Q: What is the target, and where does the binder sit?

A: The target is a YchJ-like middle NTF2-like domain-containing protein. The binder, a nanobody, is modelled against a site of helices, strands and loops, rich in aromatic and acidic side chains.

Q: Here are the sequences, numbered sequentially rather than by an antibody scheme.

Target: MNCPCCSGKEYENCCELFHLNKELPKTTEELMRSRYAAFAMVLPEYLVDTTHSSTQKDNDFSDIEDWAKSNKWLKLEIVFAKANKVRFRAYYQDKQGEIYEHDELSTFVQENGKWFYVDGEFY

Starting nanobody: QVQLVESGGGMVQPGGSLRLSCAASGFNLSYYLMSWVRRAPGKGPEWVSTIFLPFLSRDYADSVKGRFTISRDNAKNTLYLQMNSLKPEDTALYYCAKAKGNSKYDYDYWGQGTQVTVSS

Folding the sequences together gives this model.
């Protein structure tokens, strides 16, 4: 199947490698794409595990799972990716058919060769 | 029935700290964009900070960045604003607000507010 991250690759050759811990994302773009795909595939453990410890305490595994399940995940657009920042737009649809755009400039940090999401600014 | 109740305001000297709380009922605050908005005397509303928990995202107005921290407690369905290094300019009535959609400027529910006064 096509990868939910909208890379144009098949899931098995794209974000599945990261979700199964066969590889680590090498760039912030790869991490961001893998996190979006984790929402679409309903993988809350991956989302918690890739969140930096400084912000991880606010994560609720069951709330993330419930929200991911309640939406239809439509599209991801990477606006740009540079160093430790990624600007993206995520499109999703709730059960009532309302379509939302989430536009964010996300900040990442790398520790011991692994990238983590920290937080972002909304537009 | 959606309800938002703010608390934790008070008087503090410049440089001091306060922690505001917003107890939510009638909905799970984790599913929605939640904001702190303040209104200084004689001024219109000013957006302070937003948390959007589904994407694990937080945002702050430039005037408070580095001094204020938005957070939540899932078990209590409660939103927080930790305010450090307070300035007289931070004096305002602080509201907790639930966004109607994904805009940090469009809200369908508000609390009654909690007063923060910073004076020397």
């Amino acid at each position: 199947m096509n990868c939910p991250c909208c890379s144009g690759k098949e899931y098995e050759n794209c974000c599945e490698l990261f979700h199964l811990n066969k590889e680590l994302p090498k760039t912030t773009e790869e991490l961001m794409r893998s996190r979006y795909a984790a929402f679409a595939m309903v993988l809350p453990e991956y989302l918690v595990d890739t969140t930096h410890s400084s912000t991880q305490k606010d994560n609720d595994f069951s709330d993330i799972e419930d929200w991911a399940k309640s939406n239809k995940w439509l599209k991801l657009e990477i606006v740009f990716a540079k160093a430790n920042k990624v600007r993206f737009r995520a499109y999703y649809q709730d059960k009532q058919g309302e379509i939302y755009e989430h536009d964010e400039l996300s900040t990442f940090v790398q520790e011991n060769g692994k990238w983590f999401y920290v937080d972002g600014e909304f537009y | 029935q959606v309800q938002l109740v703010e608390s934790g305001g008070g008087m503090v000297q410049p440089g001091g700290s306060l922690r505001l709380s917003c107890a939510a009922s009638g909905f799970n605050l984790s599913y929605y964009l939640m904001s702190w908005v303040r209104r200084a005397p004689g001024k219109g509303p000013e957006w302070v900070s937003t948390i959007f928990l589904p994407f694990l995202s937080r945002d702050y107005a430039d005037s408070v960045k580095g001094r204020f921290t938005i957070s939540r407690d899932n078990a209590k369905n409660t939103l927080y604003l930790q305010m450090n290094s307070l300035k007289p300019e931070d004096t305002a009535l602080y509201y907790c607000a639930k966004a109607k959609g994904n805009s940090k400027y469009d809200y369908d529910y508000w609390g009654q507010g909690t007063q923060v006064t910073v004076s020397s």

How are mutants judged?

A: Each is made from and compared with the reference, the best design so far. Every structure, and every gain, loss or tie, is computed rather than measured.

Q: What does Y31V/S57V do?

A: Predicted affinity is about the same, so the start remains the reference. In CDR1, Val31 touches target Asp63 and Trp67, as tyrosine does. In CDR2, Val57 gives up serine's hydrogen bonds to target Glu104 and Tyr117 but rests against Glu104 and Phe122. Gains and losses may cancel.

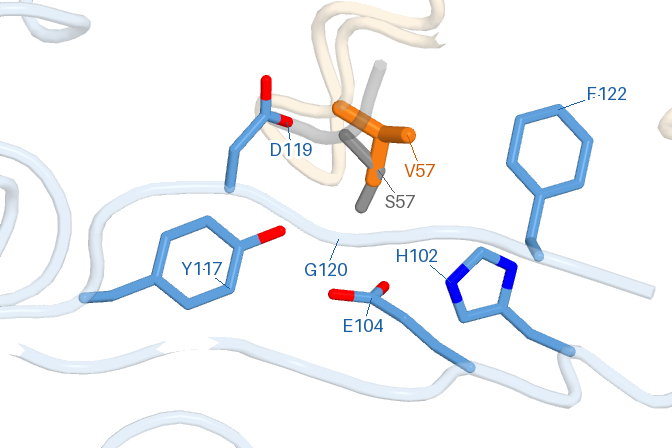
S57V near target Glu104, Tyr117 and Phe122, with the old side chain gray, the new one orange and target residues blue. Only one of the repeated predictions is pictured each time, with dashes for its possible hydrogen bonds; the text follows the consensus of the predictions, so the two can differ.

Q: And P54F/S57T, both in CDR2?

A: This mutant outperforms the start in silico and becomes the reference. Proline touches only target Trp67, whereas Phe54 also reaches Tyr36, Phe39, Trp73, Ala90 and His102, apparently filling an aromatic pocket partly held before by binder Phe55. Thr57 keeps serine's hydrogen bonds and adds packing against target Glu104. Neither mutation can be credited alone.

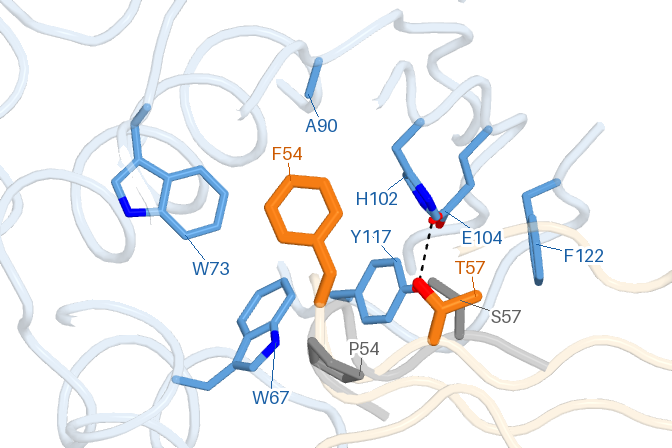
P54F/S57T among target Trp67, Trp73, His102, Glu104 and Tyr117.

Q: How does L53V/N102D fare?

A: Predicted affinity is lower. In CDR2, the shorter Val53 keeps target Ile64 and Trp67 but loses Asp63. In CDR3, Asn102 lies against target Tyr100 and hydrogen-bonds to the Glu101 backbone, while aspartate only grazes them, perhaps because its charge suits this acidic area poorly.

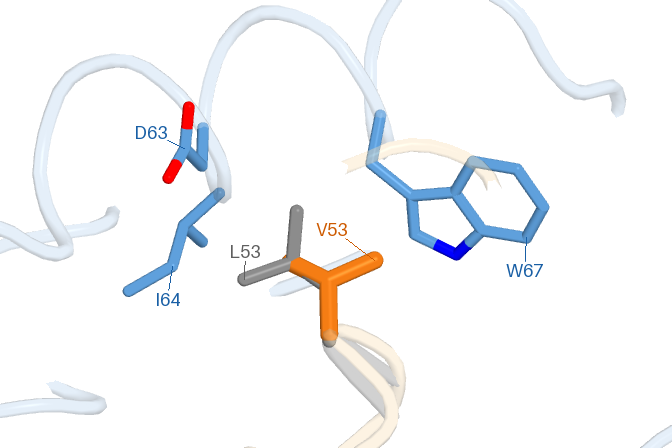
L53V beside target Asp63, Ile64 and Trp67.

Q: What about F54P/R58T?

A: It underperforms by a wide margin in silico, and cannot be placed reliably on the target. It removes both the Phe54 ring and CDR2's Arg58, which forms a salt bridge with target Asp58. Either loss could matter.

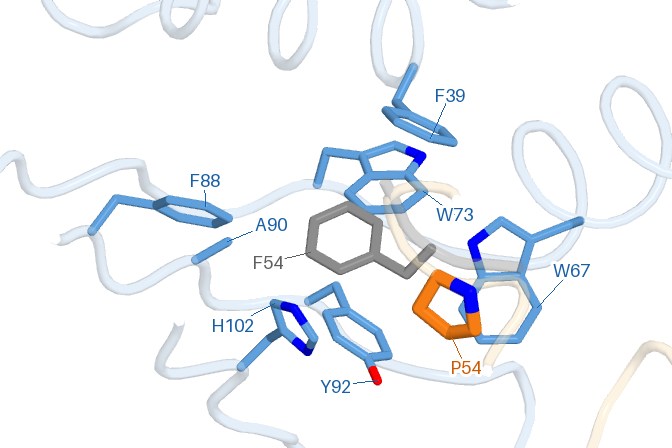
F54P with target Phe39, Trp67, Trp73 and His102.

Q: What happens with Y31K/F55V?

A: Predicted affinity is far lower, again without a trustworthy binding geometry. In the reference, Tyr31 hydrogen-bonds to target Asp63 and Asp66, while Phe55 in CDR2 nestles among target Met32, Arg35, Tyr36, Phe39 and Phe88. Valine may be too small for that space, though the two effects cannot be separated.

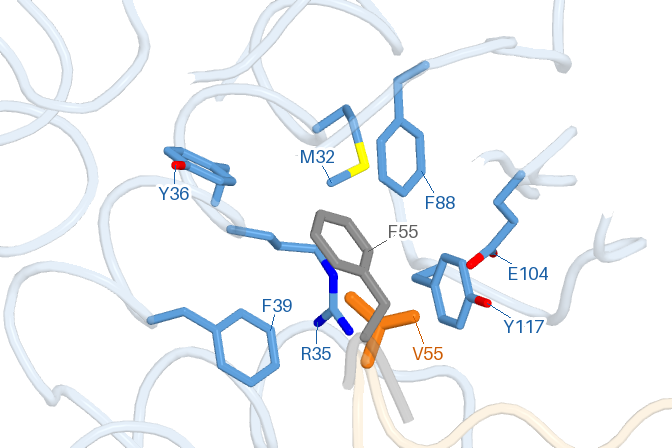
F55V with target Met32, Arg35, Tyr36, Phe39 and Phe88.

Q: And K104S, in CDR3?

A: It underperforms in silico. Lys104 lies along target Phe122 and hydrogen-bonds to its backbone. Serine makes no lasting contact, probably for lack of reach.

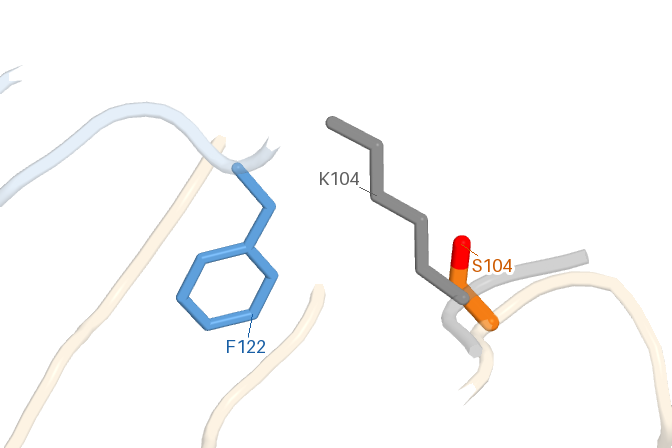
K104S beside target Phe122.

Q: What comes of N28T/S30I/F52I/N102Y?

A: Predicted affinity is far higher, and all four mutations enter the reference. Tyr102 trades asparagine's backbone bond for hydrogen bonds to target Tyr92 and His102, and packs against Tyr100, Glu101, His102 and Phe122. Ile52 in CDR2 keeps target His102 and exchanges Trp67 for Phe122. In CDR1, Ile30 replaces a hydrogen bond to target Asp63 with packing, and position 28 loses its faint touch there. Tyrosine's fit among aromatic neighbours is a plausible contributor, but is not isolated.

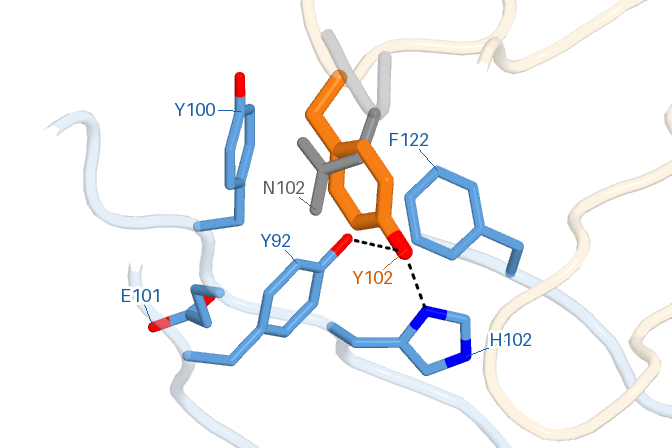
N102Y among target Tyr92, Tyr100, His102 and Phe122.

Q: What does L53M do?

A: It outperforms the reference in silico and replaces it. Leucine here touches only target Trp67, while methionine spans Asp63, Ile64 and Trp67, perhaps because its flexible chain follows the helix surface. Binder Phe54 also gains target Tyr92, and binder Leu56 gains target Phe39.

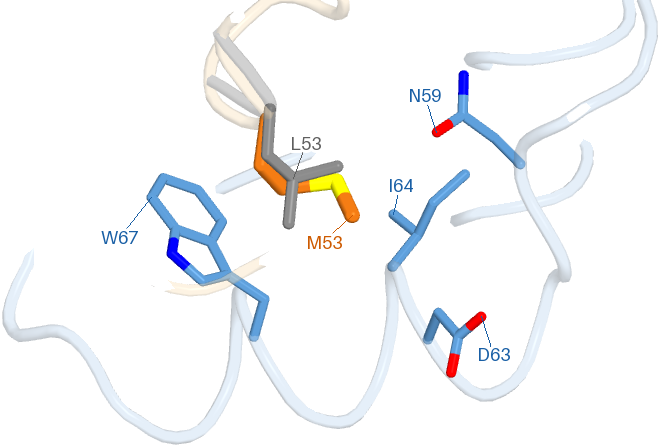
L53M beside target Asp63, Ile64 and Trp67.

Q: And M53W?

A: Predicted affinity is much lower. Tryptophan touches the same three target residues, so the contacts do not explain the drop. Its rigid bulk may fit poorly.

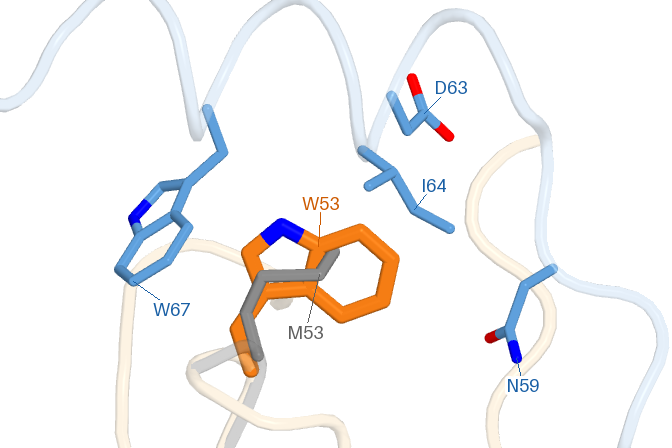
M53W beside target Asp63, Ile64 and Trp67.

Q: How about M53I/T57N/R58T/Y102D?

A: In silico, it underperforms heavily. Asp102 keeps a hydrogen bond to target His102 but loses tyrosine's other contacts. Thr58 lacks the salt bridge, and Ile53 loses target Asp63, although Asn57 preserves both of threonine's hydrogen bonds. Several losses may add up.

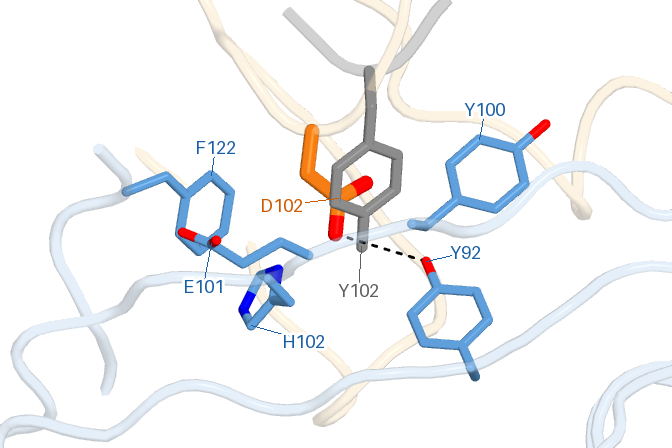
Y102D among target Tyr92, Tyr100, Glu101 and His102.

Q: What of I52L/M53L/F54P/Y102N?

A: This mutant has far lower predicted affinity. Leu52 keeps isoleucine's partners, but Leu53 and Pro54 each retain only target Trp67, and Asn102 loses target Tyr92 and His102. Binder Phe55 picks up some pocket contacts, evidently without making up the difference.

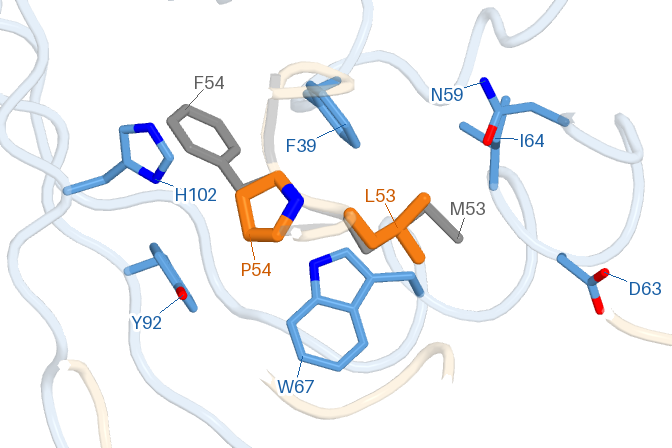
M53L/F54P near target Phe39, Ile64, Trp67 and Tyr92.

Q: And I30Y/Y31L/F54V/R58N?

A: It greatly underperforms in silico. Tyr30 and Leu31 both meet target Trp67. Val54 still touches target Trp67, Tyr92 and His102 but misses the rest of the pocket, and Asn58 exchanges the salt bridge for contact with target Lys57. The CDR2 losses seem the likelier cause.

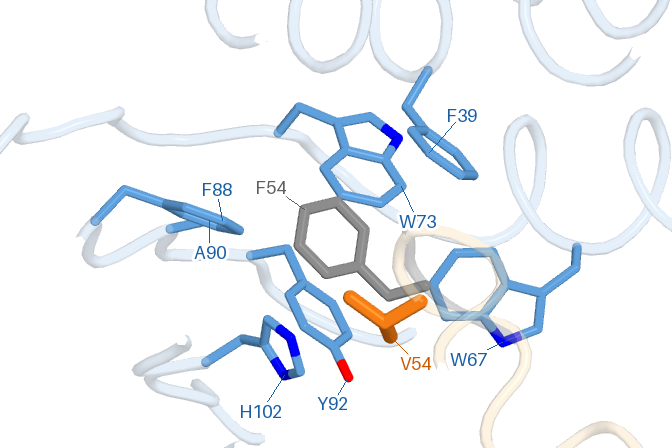
F54V among target Phe39, Trp67, Trp73, Tyr92 and His102.

Q: What does R58T do alone?

A: Predicted affinity is lower. Threonine keeps the backbone hydrogen bond with target Gly120 but loses Thr55 and the Asp58 salt bridge, suggesting that arginine's length and charge matter.

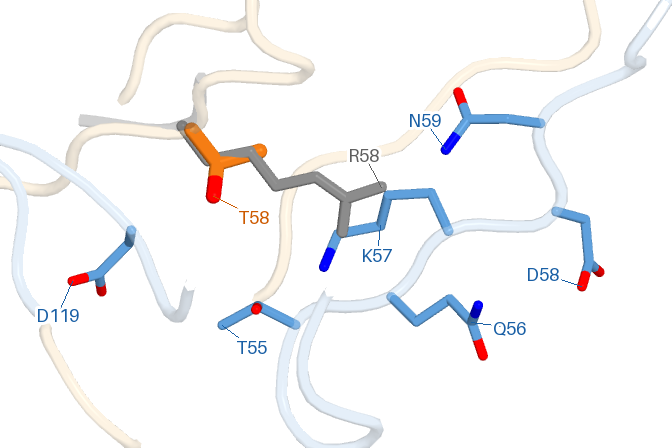
R58T near target Thr55, Lys57 and Asp58.

Q: How does R58H/Y102W compare?

A: It underperforms the reference in silico. His58 hydrogen-bonds to target Asp58 and Asp119 in place of the salt bridge. Trp102 retains much of the aromatic packing and the bond to target His102, but not the bond to Tyr92. Either change could be responsible.

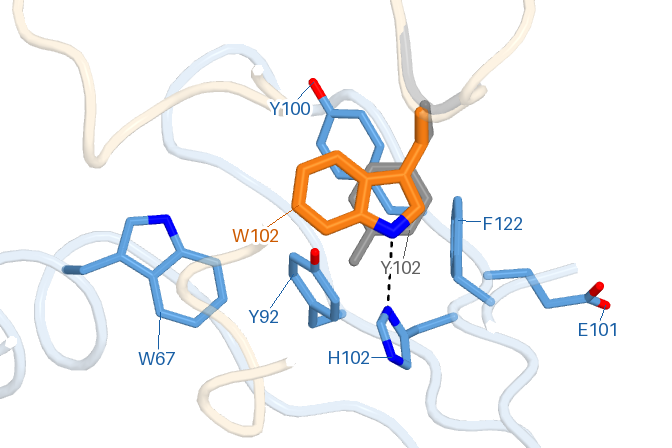
Y102W among target Tyr92, Tyr100, His102 and Phe122.

Q: And D59E, in CDR2?

A: Predicted affinity is far lower. Glutamate keeps aspartate's hydrogen bond to the target Phe122 backbone, but brings its negative charge close to target Glu121, which probably repels it. Binder Arg58 also loses its backbone bond with target Gly120.

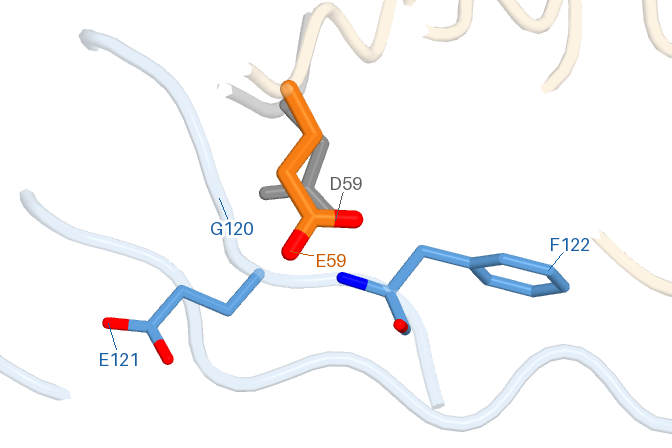
D59E beside target Gly120, Glu121 and Phe122.

Q: Which design is best overall?

A: The one carrying N28T/S30I/F52I/L53M/P54F/S57T/N102Y. Its predicted affinity is far higher than the start's, and its interface is modelled with confidence.

Its sequence is: QVQLVESGGGMVQPGGSLRLSCAASGFTLIYYLMSWVRRAPGKGPEWVSTIIMFFLTRDYADSVKGRFTISRDNAKNTLYLQMNSLKPEDTALYYCAKAKGYSKYDYDYWGQGTQVTVSS

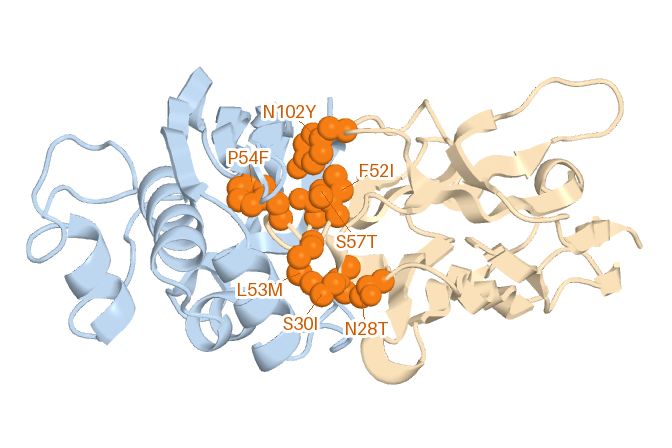
The final complex, with the target pale blue, the binder pale orange and side chains that differ from the start as orange spheres.

Q: So what does this target want from a binder?

A: The predictions favor a hydrophobic CDR2: phenylalanine at 54 in the aromatic pocket, Phe55 and Leu56 beside it, and flexible methionine at 53 against the helix bearing target Trp67. Around that core, they favor Arg58 paired with target Asp58 and a short aspartate at 59. Thr57 supplies hydrogen bonds, though these may be dispensable. In CDR3, they favor Tyr102, which combines ring packing with two hydrogen bonds, and Lys104 reaching target Phe122.

They disfavor tryptophan at 53, threonine at 58, glutamate at 59 and serine at 104. Smaller side chains at 54, 55 and 102 also look best avoided, although that evidence comes only from combined mutations.